# Minibinder substitutions against a cupin type-2 domain protein

The surface covered by the binder was made mostly of loops, with prolines and aromatic rings lying among charged side chains. It belonged to a cupin type-2 domain-containing protein from a Clostridiales bacterium. The starting design, a 66-residue minibinder, met it with two helices.

Target sequence: MKELTVYDCLDFPAEEFGGENEVKRYVRLIASPQTTGERRANIVHTTIPAGAVSEGHVHPDADEYIYFDVGGKAVLDGVEYDVPPKGMVHARAGVKHECVNIGSGTLTLLCVFLPSFEPYGAYPRLIERTREYLSENLQVKSQPPDELEGR

Starting binder: NRRLRMLRRILAELREERAEVHQLYEEAEAAGESEEILLEIMIAGNKVFRAILAVEEEIDEEEAKQ

In silico complex, binder last:
């Protein structure tokens, strides 16, 4: 079985995130225990169009490291920080955080979660779509979701 | 292999616990419990999830010896 070694993240399936009346952001699951078999971390690629905001959220027992390609703003527990181009944000476990696109183009984030965790919300659908993508385009060795995954 | 059988039994028990924690989360969410309570259930679920990952790694390592 072969895994992806070099790839364009934009070829991965994207899921829309954001509220009903907001400009949406696009989330791609690049690595996780449930998709690529990476047990140490979750890696997420996010694109935030101009005018969009990443809603605040909390990962209660995982740290998140967020790379900003062109820079932007981060809000951590209500405190704003300017993030320079190629900058990083470290949101510790339990810290509520938002990423804000303050520019006129697309802001791309690469997010690394440590340790890995099991995401809730729209992520189960993204996991299934990502598994299908990898199965069709790669020879990925992974345990299929077994009887417990659907419970 | 006796070790593999024990590891697989542990994994099955952990997967059952994971399903029970997921059900608890769904029940708590439907009951309108606070965000704090939901986050506490998520933490418990993630601990079970990480135990599953550790046991899966042990199984992979043991199978690789074959």
């Amino acid at each position: 079985m072969k895994e992806l070694t070099v790839y364009d993240c934009l070829d991965f399936p994207a899921e829309e995130f954001g509220g009903e009346n907001e400009v949406k952001r696009y989330v791609r699951l690049i690595a996780s225990p449930q998709t690529t078999g990476e047990r140490r971390a979750n890696i997420v690629h996010t694109t935030i169009p101009a005018g969009a905001v990443s809603e605040g959220h909390v990962h209660p027992d995982a740290d998140e490291y967020i790379y900003f390609d062109v820079g932007g703003k981060a809000v951590l527990d209500g405190v704003e920080y300017d993030v320079p181009p190629k900058g990083m944000v470290h949101a510790r476990a339990g810290v509520k955080h938002e990423c804000v696109n303050i520019g006129s183009g697309t802001l791309t984030l690469l997010c690394v979660f440590l340790p890995s965790f099991e995401p809730y919300g729209a992520y189960p659908r993204l996991i299934e779509r990502t598994r299908e993508y990898l199965s069709e385009n790669l020879q990925v060795k992974s345990q299929p979701p077994d009887e417990l995954e659907g419970r | 292999n006796r070790r593999l059988r024990m590891l697989r039994r542990i994994l099955a028990e952990l997967r059952e616990e994971r399903a029970e924690v997921h059900q608890l989360y769904e029940e708590a969410e439907a009951a309108g419990e606070s965000e704090e309570i939901l986050l506490e259930i998520m933490i418990a679920g993630n601990k079970v999830f990480r135990a599953i990952l550790a046991v899966e790694e042990e199984i992979d390592e043991e199978e690789a010896k074959q």

All structures and binding changes here came from computer prediction, with nothing measured at the bench. Each variant was built on the incumbent, the best design up to that point, and compared with it. Substitutions always refer to the binder.

## 1. L53→I

Computed binding went down with L53→I. On helix 2, either side chain lay against the target's P33 and R39, but in the variant the binder's N46 lost its hydrogen bond to target D61, while binder R50 gained a contact with that aspartate. Isoleucine branches closer to the backbone than leucine and may have shifted the helix a little. The starting design remained the incumbent.

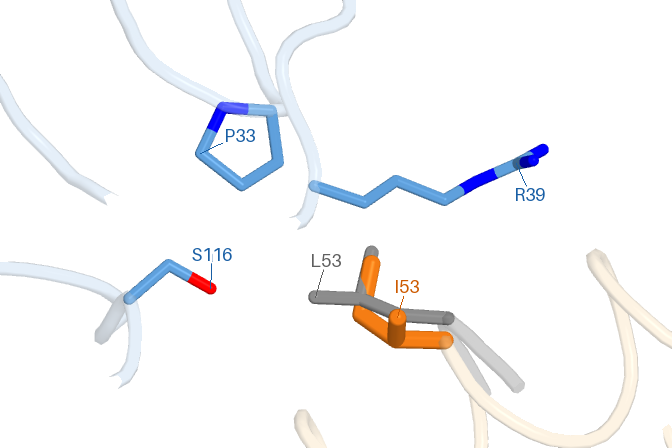
L53→I beside target P33, R39 and S116, with the old side chain in gray, the new one in orange and target residues in blue. Throughout, dashed lines are the polar contacts of just the one model drawn; the text goes by what most predictions agree on, which may be fewer bonds.

## 2. L39→I/I43→R/F49→H/E57→D

With L39→I/I43→R/F49→H/E57→D, all on helix 2, computed binding went up. I39 reached target V58 as well as P60. R43 stayed against target P60 and formed a salt bridge with D61, which isoleucine could only rest on. H49 kept the phenylalanine's contacts with target P33, F117 and E118, left Q34 and gained a hydrogen bond to S116. D57 made a salt bridge with target R39, which the glutamate had only grazed.

Elsewhere, binder V21 met target Y120, binder R18 lost its salt bridge to target E118, and binder R50 lost its polar bonds to target D61. Better polar pairing on helix 2 may have outweighed these losses, though this variant could not apportion the credit. It became the incumbent with all four substitutions.

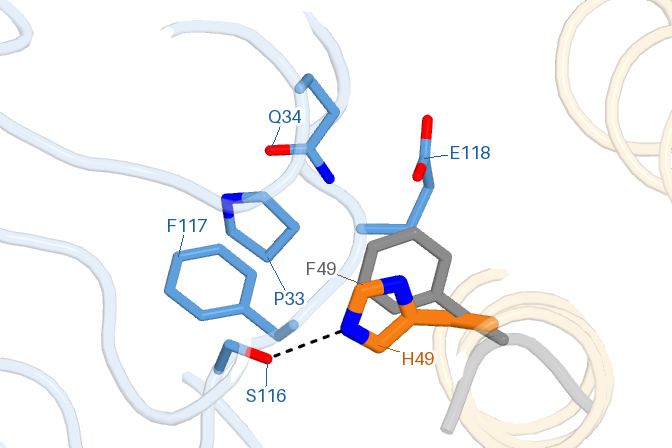
F49→H among target P33, Q34, S116, F117 and E118.

## 3. H22→Y

H22→Y sent computed binding down and was discarded. On helix 1, the histidine had hydrogen-bonded to target E118 and rested against E118 and Y120. Tyrosine did the same and also reached target P124, so the contacts offered no clear reason for the decline. The smaller ring may simply have fitted better.

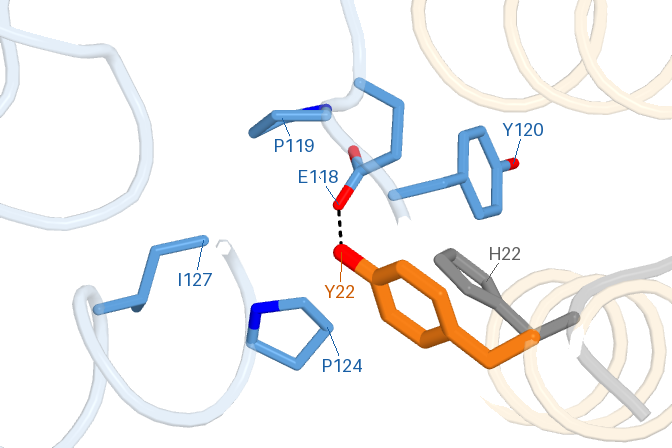
H22→Y near target E118, P119, Y120 and P124.

## 4. N46→R

Computed binding fell sharply with N46→R, and the variant could not be placed reliably on the target. In the middle of helix 2, the asparagine had hydrogen-bonded to target D61 and the backbone of E118 while sitting against F117. Arginine might seem a natural partner for the aspartate, but it probably could not reproduce the close fit of a short, neutral amide. N46 was kept.

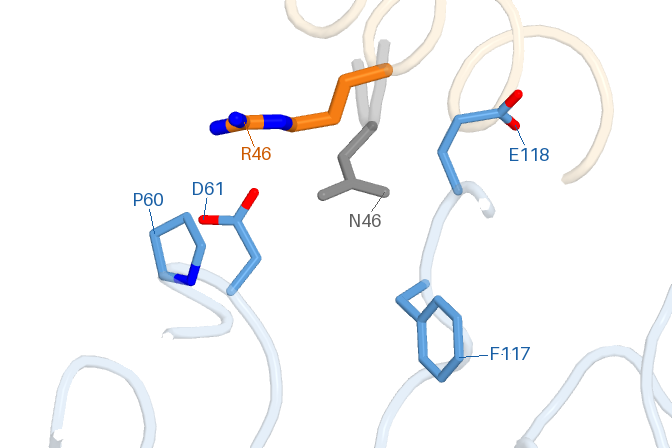
N46→R with target P60, D61, F117 and E118.

## 5. H49→F

H49→F, a return to the starting residue, brought computed binding far down. Phenylalanine touched target P33, Q34, S116, F117 and E118 but could not make the histidine's hydrogen bond to S116. Binder R18 regained its salt bridge to target E118 and binder L53 gained contact with target P33, while binder V21 and N46 lost touch with target Y120 and F117, respectively.

This reversal isolated one substitution from variant 2 and showed that H49 mattered in the incumbent, which stayed unchanged. The site appeared to prefer a ring that could also hydrogen-bond.

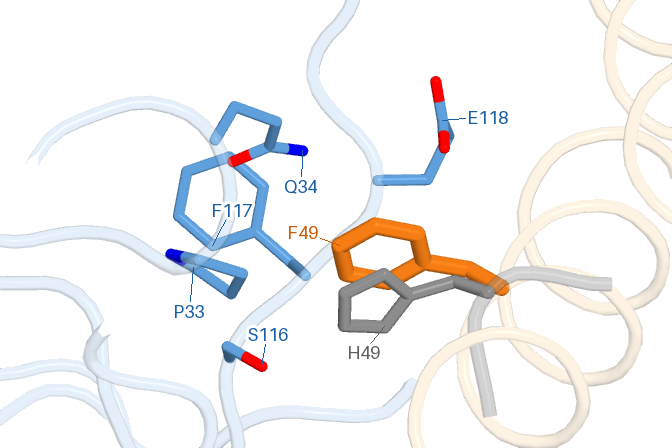
H49→F among target P33, Q34, S116, F117 and E118.

## 6. V21→Q/E35→K/R43→Y/N46→D

For V21→Q/E35→K/R43→Y/N46→D, computed binding dropped steeply, and no dependable pose emerged. In the incumbent, V21 had rested on target Y120, E35 had brushed target V58 and K96, and both R43 and N46 had bonded to target D61. The variant removed a positive charge beside that aspartate, added a negative one, and put a lysine near target K96. Repulsion was a plausible cause, but no single substitution could be blamed, and none was retained.

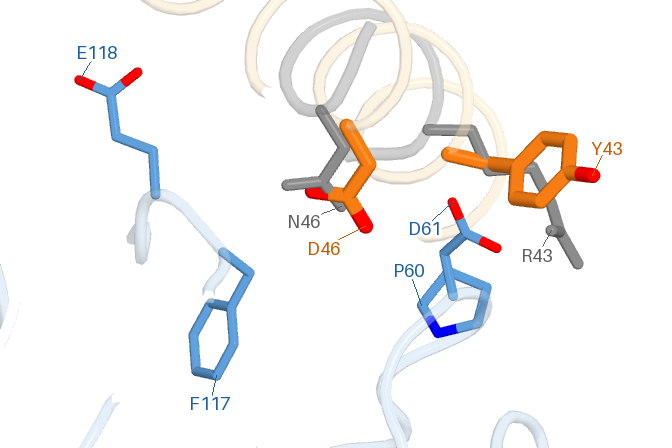
N46→D and R43→Y with target P60, D61, F117 and E118.

## 7. H22→K/E26→D/R50→W/D57→E

Computed binding declined with H22→K/E26→D/R50→W/D57→E, leaving the incumbent in place. K22 traded the histidine's hydrogen bond to target E118 for a salt bridge, bonded to the backbone of P119 and stayed against Y120. Where R50 had scarcely reached target D61, W50 lay against D61 and P115 and bonded to the backbone of S116. Position 26 had no lasting contact in either form.

However, E57 gave up the salt bridge to target R39. Binder V21 also left target Y120 and binder N46 packed less against target D61, although binder L53 gained target P33. The losses may have outweighed the new contacts.

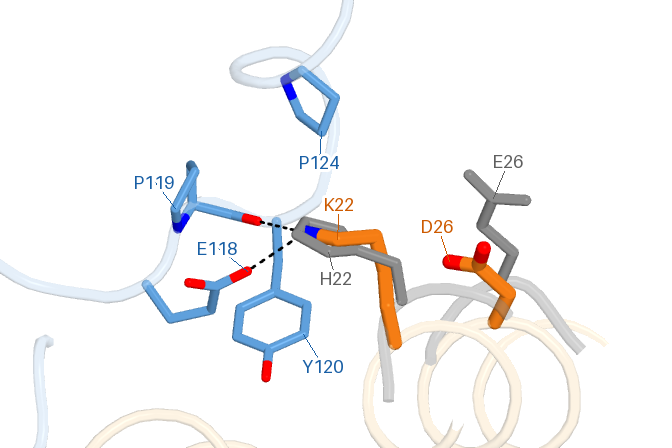
H22→K and E26→D with target E118, P119, Y120 and P124.

## 8. E35→D/R43→Y/G45→S/D57→N

E35→D/R43→Y/G45→S/D57→N took computed binding down a long way and was set aside. The complex was too uncertain for new contacts to be read. Tyrosine and asparagine lacked the charges that had paired R43 with target D61 and D57 with target R39, which may explain the drop. E35 had only skimmed target V58 and K96, and G45 target E118 and Y120, although even serine could have crowded the space beside the glycine.

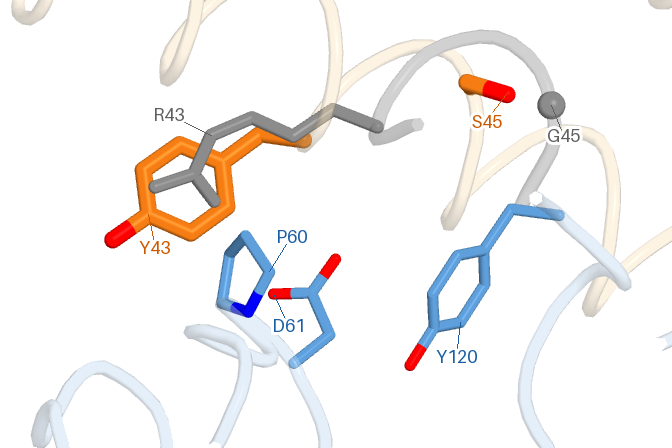
R43→Y and G45→S near target P60, D61 and Y120.

## 9. H22→V/M42→Y/G45→W/N46→E

Computed binding went far down with H22→V/M42→Y/G45→W/N46→E, which yielded no trustworthy pose and was rejected. Valine could not supply the hydrogen bond from H22 to target E118. Large rings replaced the flexible M42, which had lain against target P60 and Y120, and the tiny G45. Glutamate brought a negative charge to where N46 had bonded to target D61. Crowding, repulsion and lost hydrogen bonds could all have contributed.

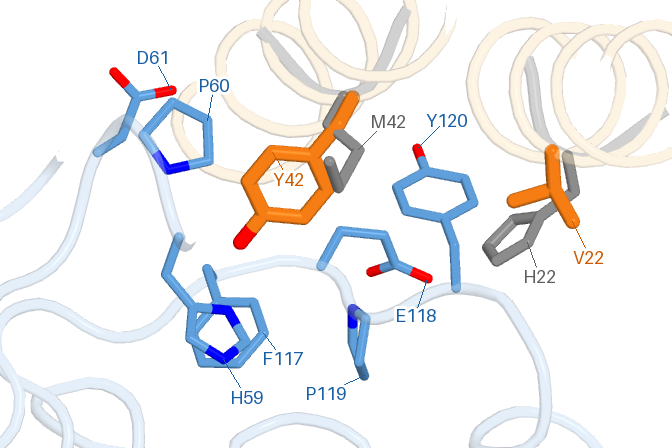
M42→Y and H22→V, with the variant overlaid on the earlier design's pose, near target P60, D61, F117, E118 and Y120.

## 10. E56→L

E56→L raised computed binding and became the incumbent. Near the end of helix 2, the glutamate had formed a salt bridge with target R39, whereas leucine lay against R39 and also touched target E149. Binder D57 and D60 were still available to pair with the arginine, so another acid may have added little. Leucine could instead cover nonpolar parts of the target's side chains, and it removed a negative charge near target E149.

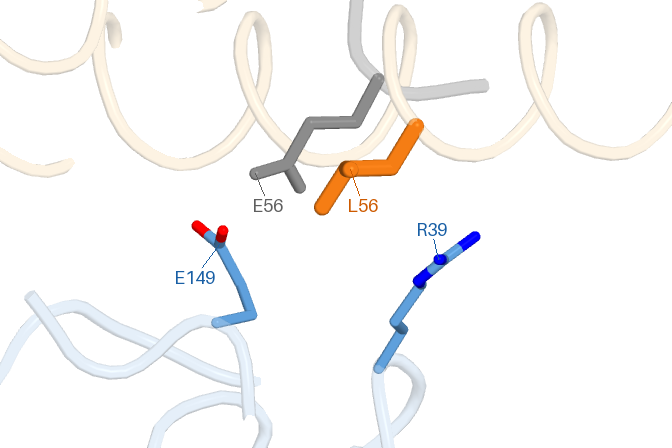
E56→L beside target R39 and E149.

## 11. I39→V/M42→G/L56→I/D60→E

With I39→V/M42→G/L56→I/D60→E, computed binding fell heavily and the binder's placement became uncertain. Valine shortened the side chain that had covered target V58 and P60. Glycine removed the one against target P60 and Y120, and it also tends to destabilize helices. The other substitutions reshaped the binder's L56 contact and D60 salt bridge at target R39. Lost packing around the proline was a plausible but unproven cause, and the incumbent stood.

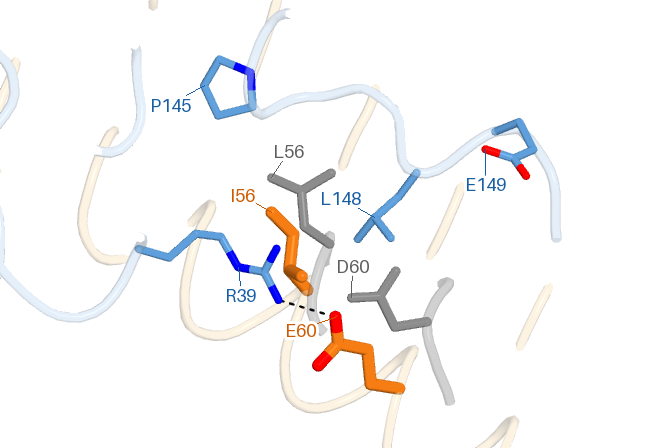
L56→I and D60→E with target R39, P145, L148 and E149.

## 12. H22→K/Y25→E/R50→Q/L53→Y

H22→K/Y25→E/R50→Q/L53→Y lowered computed binding greatly, gave no credible pose and was dropped. Both H22 and Y25 had rested on target Y120, and charged chains replaced their rings. Tyrosine added bulk where L53 had fitted against target P33 and R39, while R50 had made only marginal contact with target D61. Packing may have suffered on both helices at once.

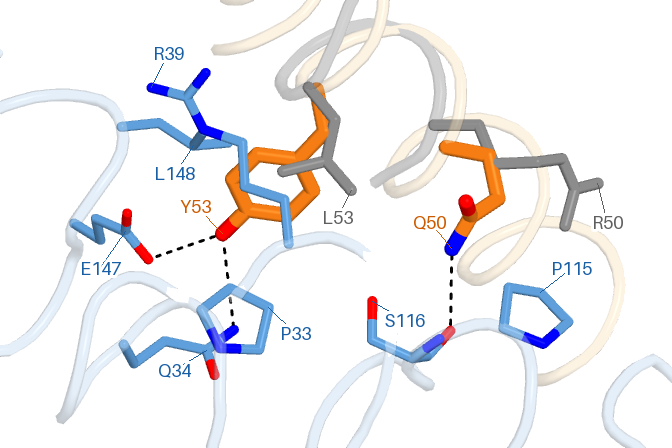
L53→Y and R50→Q near target P33, Q34, R39, P115 and S116.

## 13. E16→V

Computed binding was essentially unchanged by E16→V. Neither glutamate nor valine at this helix 1 position made sustained contact with the target, which probably explained why the loss of charge mattered so little. The incumbent kept E16.

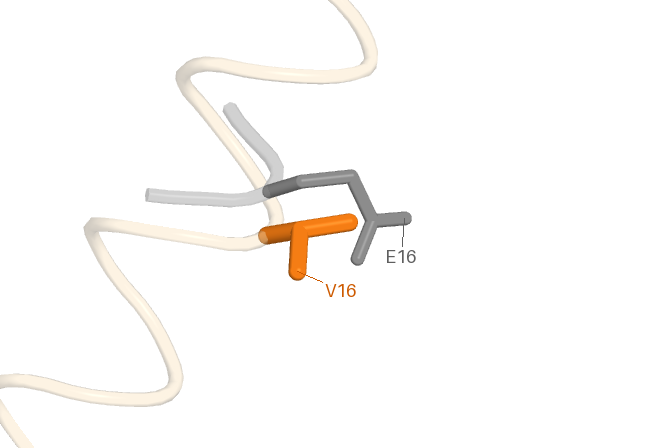
E16→V, with no target residue close enough to be drawn.

## 14. M6→E/E27→A/I37→R/E58→A

Computed binding rose with M6→E/E27→A/I37→R/E58→A, and all four were carried forward in a new incumbent. Positions 6 and 27 on helix 1 and positions 37 and 58 on helix 2 had no persistent target contact before or after, so direct contacts did not explain the gain. Helix-favoring alanines and redistributed charge might have steadied the binder's fold.

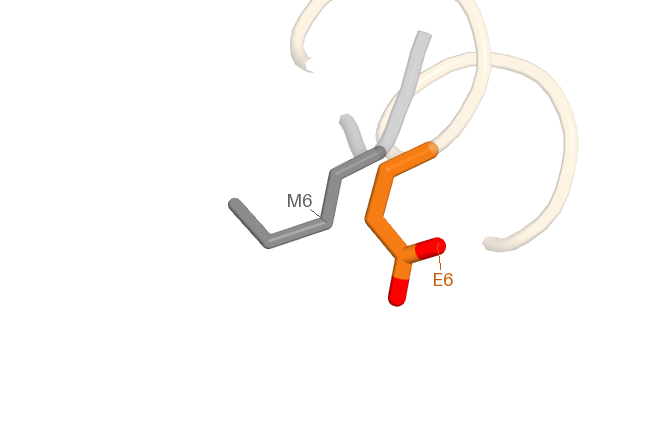
M6→E, with no target residue within drawing range.

## 15. R18→Y

R18→Y caused a large fall in computed binding and was not kept. In this incumbent, the helix 1 arginine had formed salt bridges with target E118 and E149. Tyrosine still touched E118 and hydrogen-bonded to it, but no longer engaged E149, and binder N46 lost contact with target F117. A neutral ring was apparently a poor substitute for a long, positive side chain between the glutamates.

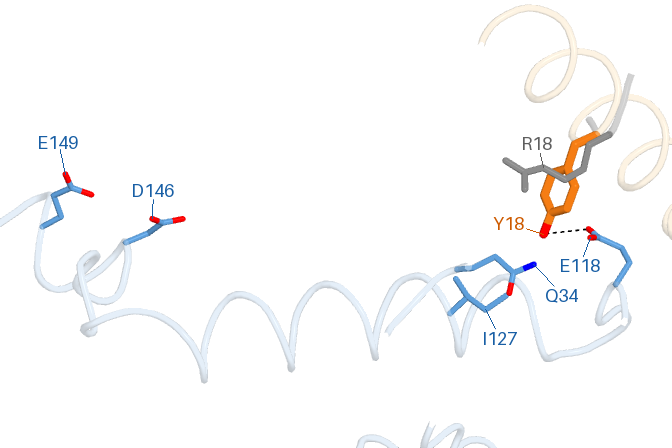
R18→Y near target Q34, E118, D146 and E149.

## 16. E35→D

E35→D left computed binding about level, and the incumbent was retained. At the start of helix 2, the glutamate had by now formed a salt bridge with target K96, which the shorter aspartate hardly reached. The pair probably contributed little, as is common for salt bridges at the edge of an interface.

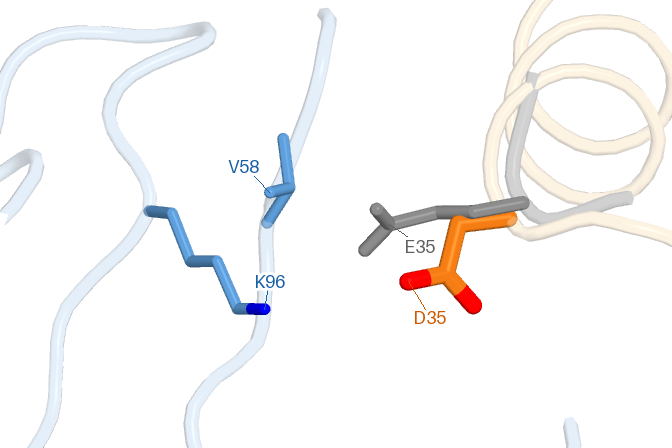
E35→D beside target V58 and K96.

## 17. Y25→T

Computed binding went down with Y25→T, so Y25 stayed. The helix 1 tyrosine had lain against target Y120, while threonine made no stable contact. Binder V21 also lost Y120, and at target E118 the salt bridge from binder R18 and the packing from binder H22 disappeared. The large ring seemed to help seat this whole stretch of helix.

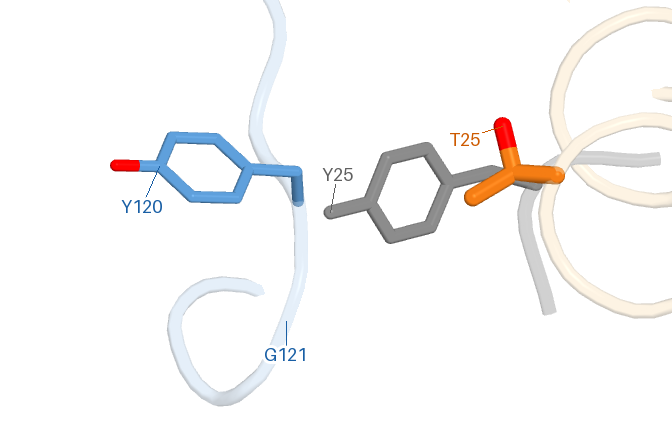
Y25→T beside target Y120 and G121.

## The final design and what the target favored

Variant 14 was the best design overall, with a confidently modelled interface and predicted binding far above that of the start. It carried M6→E/E27→A/I37→R/L39→I/I43→R/F49→H/E56→L/E57→D/E58→A.

Final binder: NRRLRELRRILAELREERAEVHQLYEAAEAAGESEERLIEIMRAGNKVHRAILAVLDAIDEEEAKQ

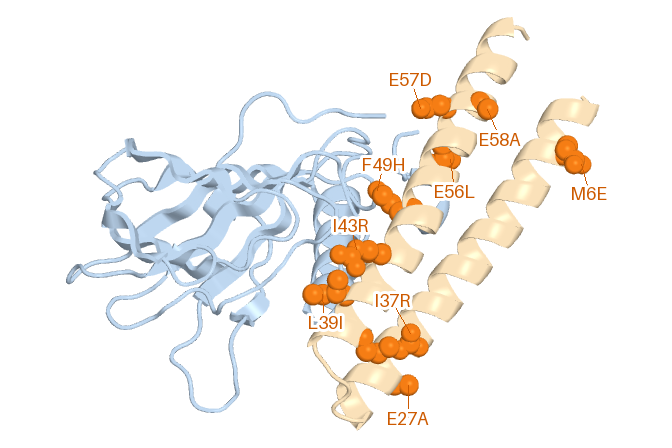
The whole final complex, with the target pale blue, the binder pale orange and side chains that differ from the start shown as orange spheres.

In the center of helix 2, the predictions favored compact hydrogen-bonding side chains: the amide of N46 for target D61 and the E118 backbone, and the ring of H49 for target S116. On one side, binder I39, M42 and R43 covered target P60, though none was tested alone. On the other, target R39 was best served by leucines at binder positions 53 and 56, together with the acids D57 and D60.

On helix 1, the predictions favored positive charge at binder R18, facing target E118 and E149, with binder R15 also pairing with E149 in the final model. They preferred histidine at 22 for target E118, and a large ring at 25, which joined binder V21, H22 and M42 around target Y120. Binder positions 16 and 35 tolerated the single substitutions tried.

The predictions argued against arginine at binder position 46, phenylalanine at 49, isoleucine at 53, tyrosine at 18 or 22, and threonine at 25. Less directly, the combined variants warned against placing acids beside target D61, enlarging binder G45 or stripping away the packing around target P60 and Y120.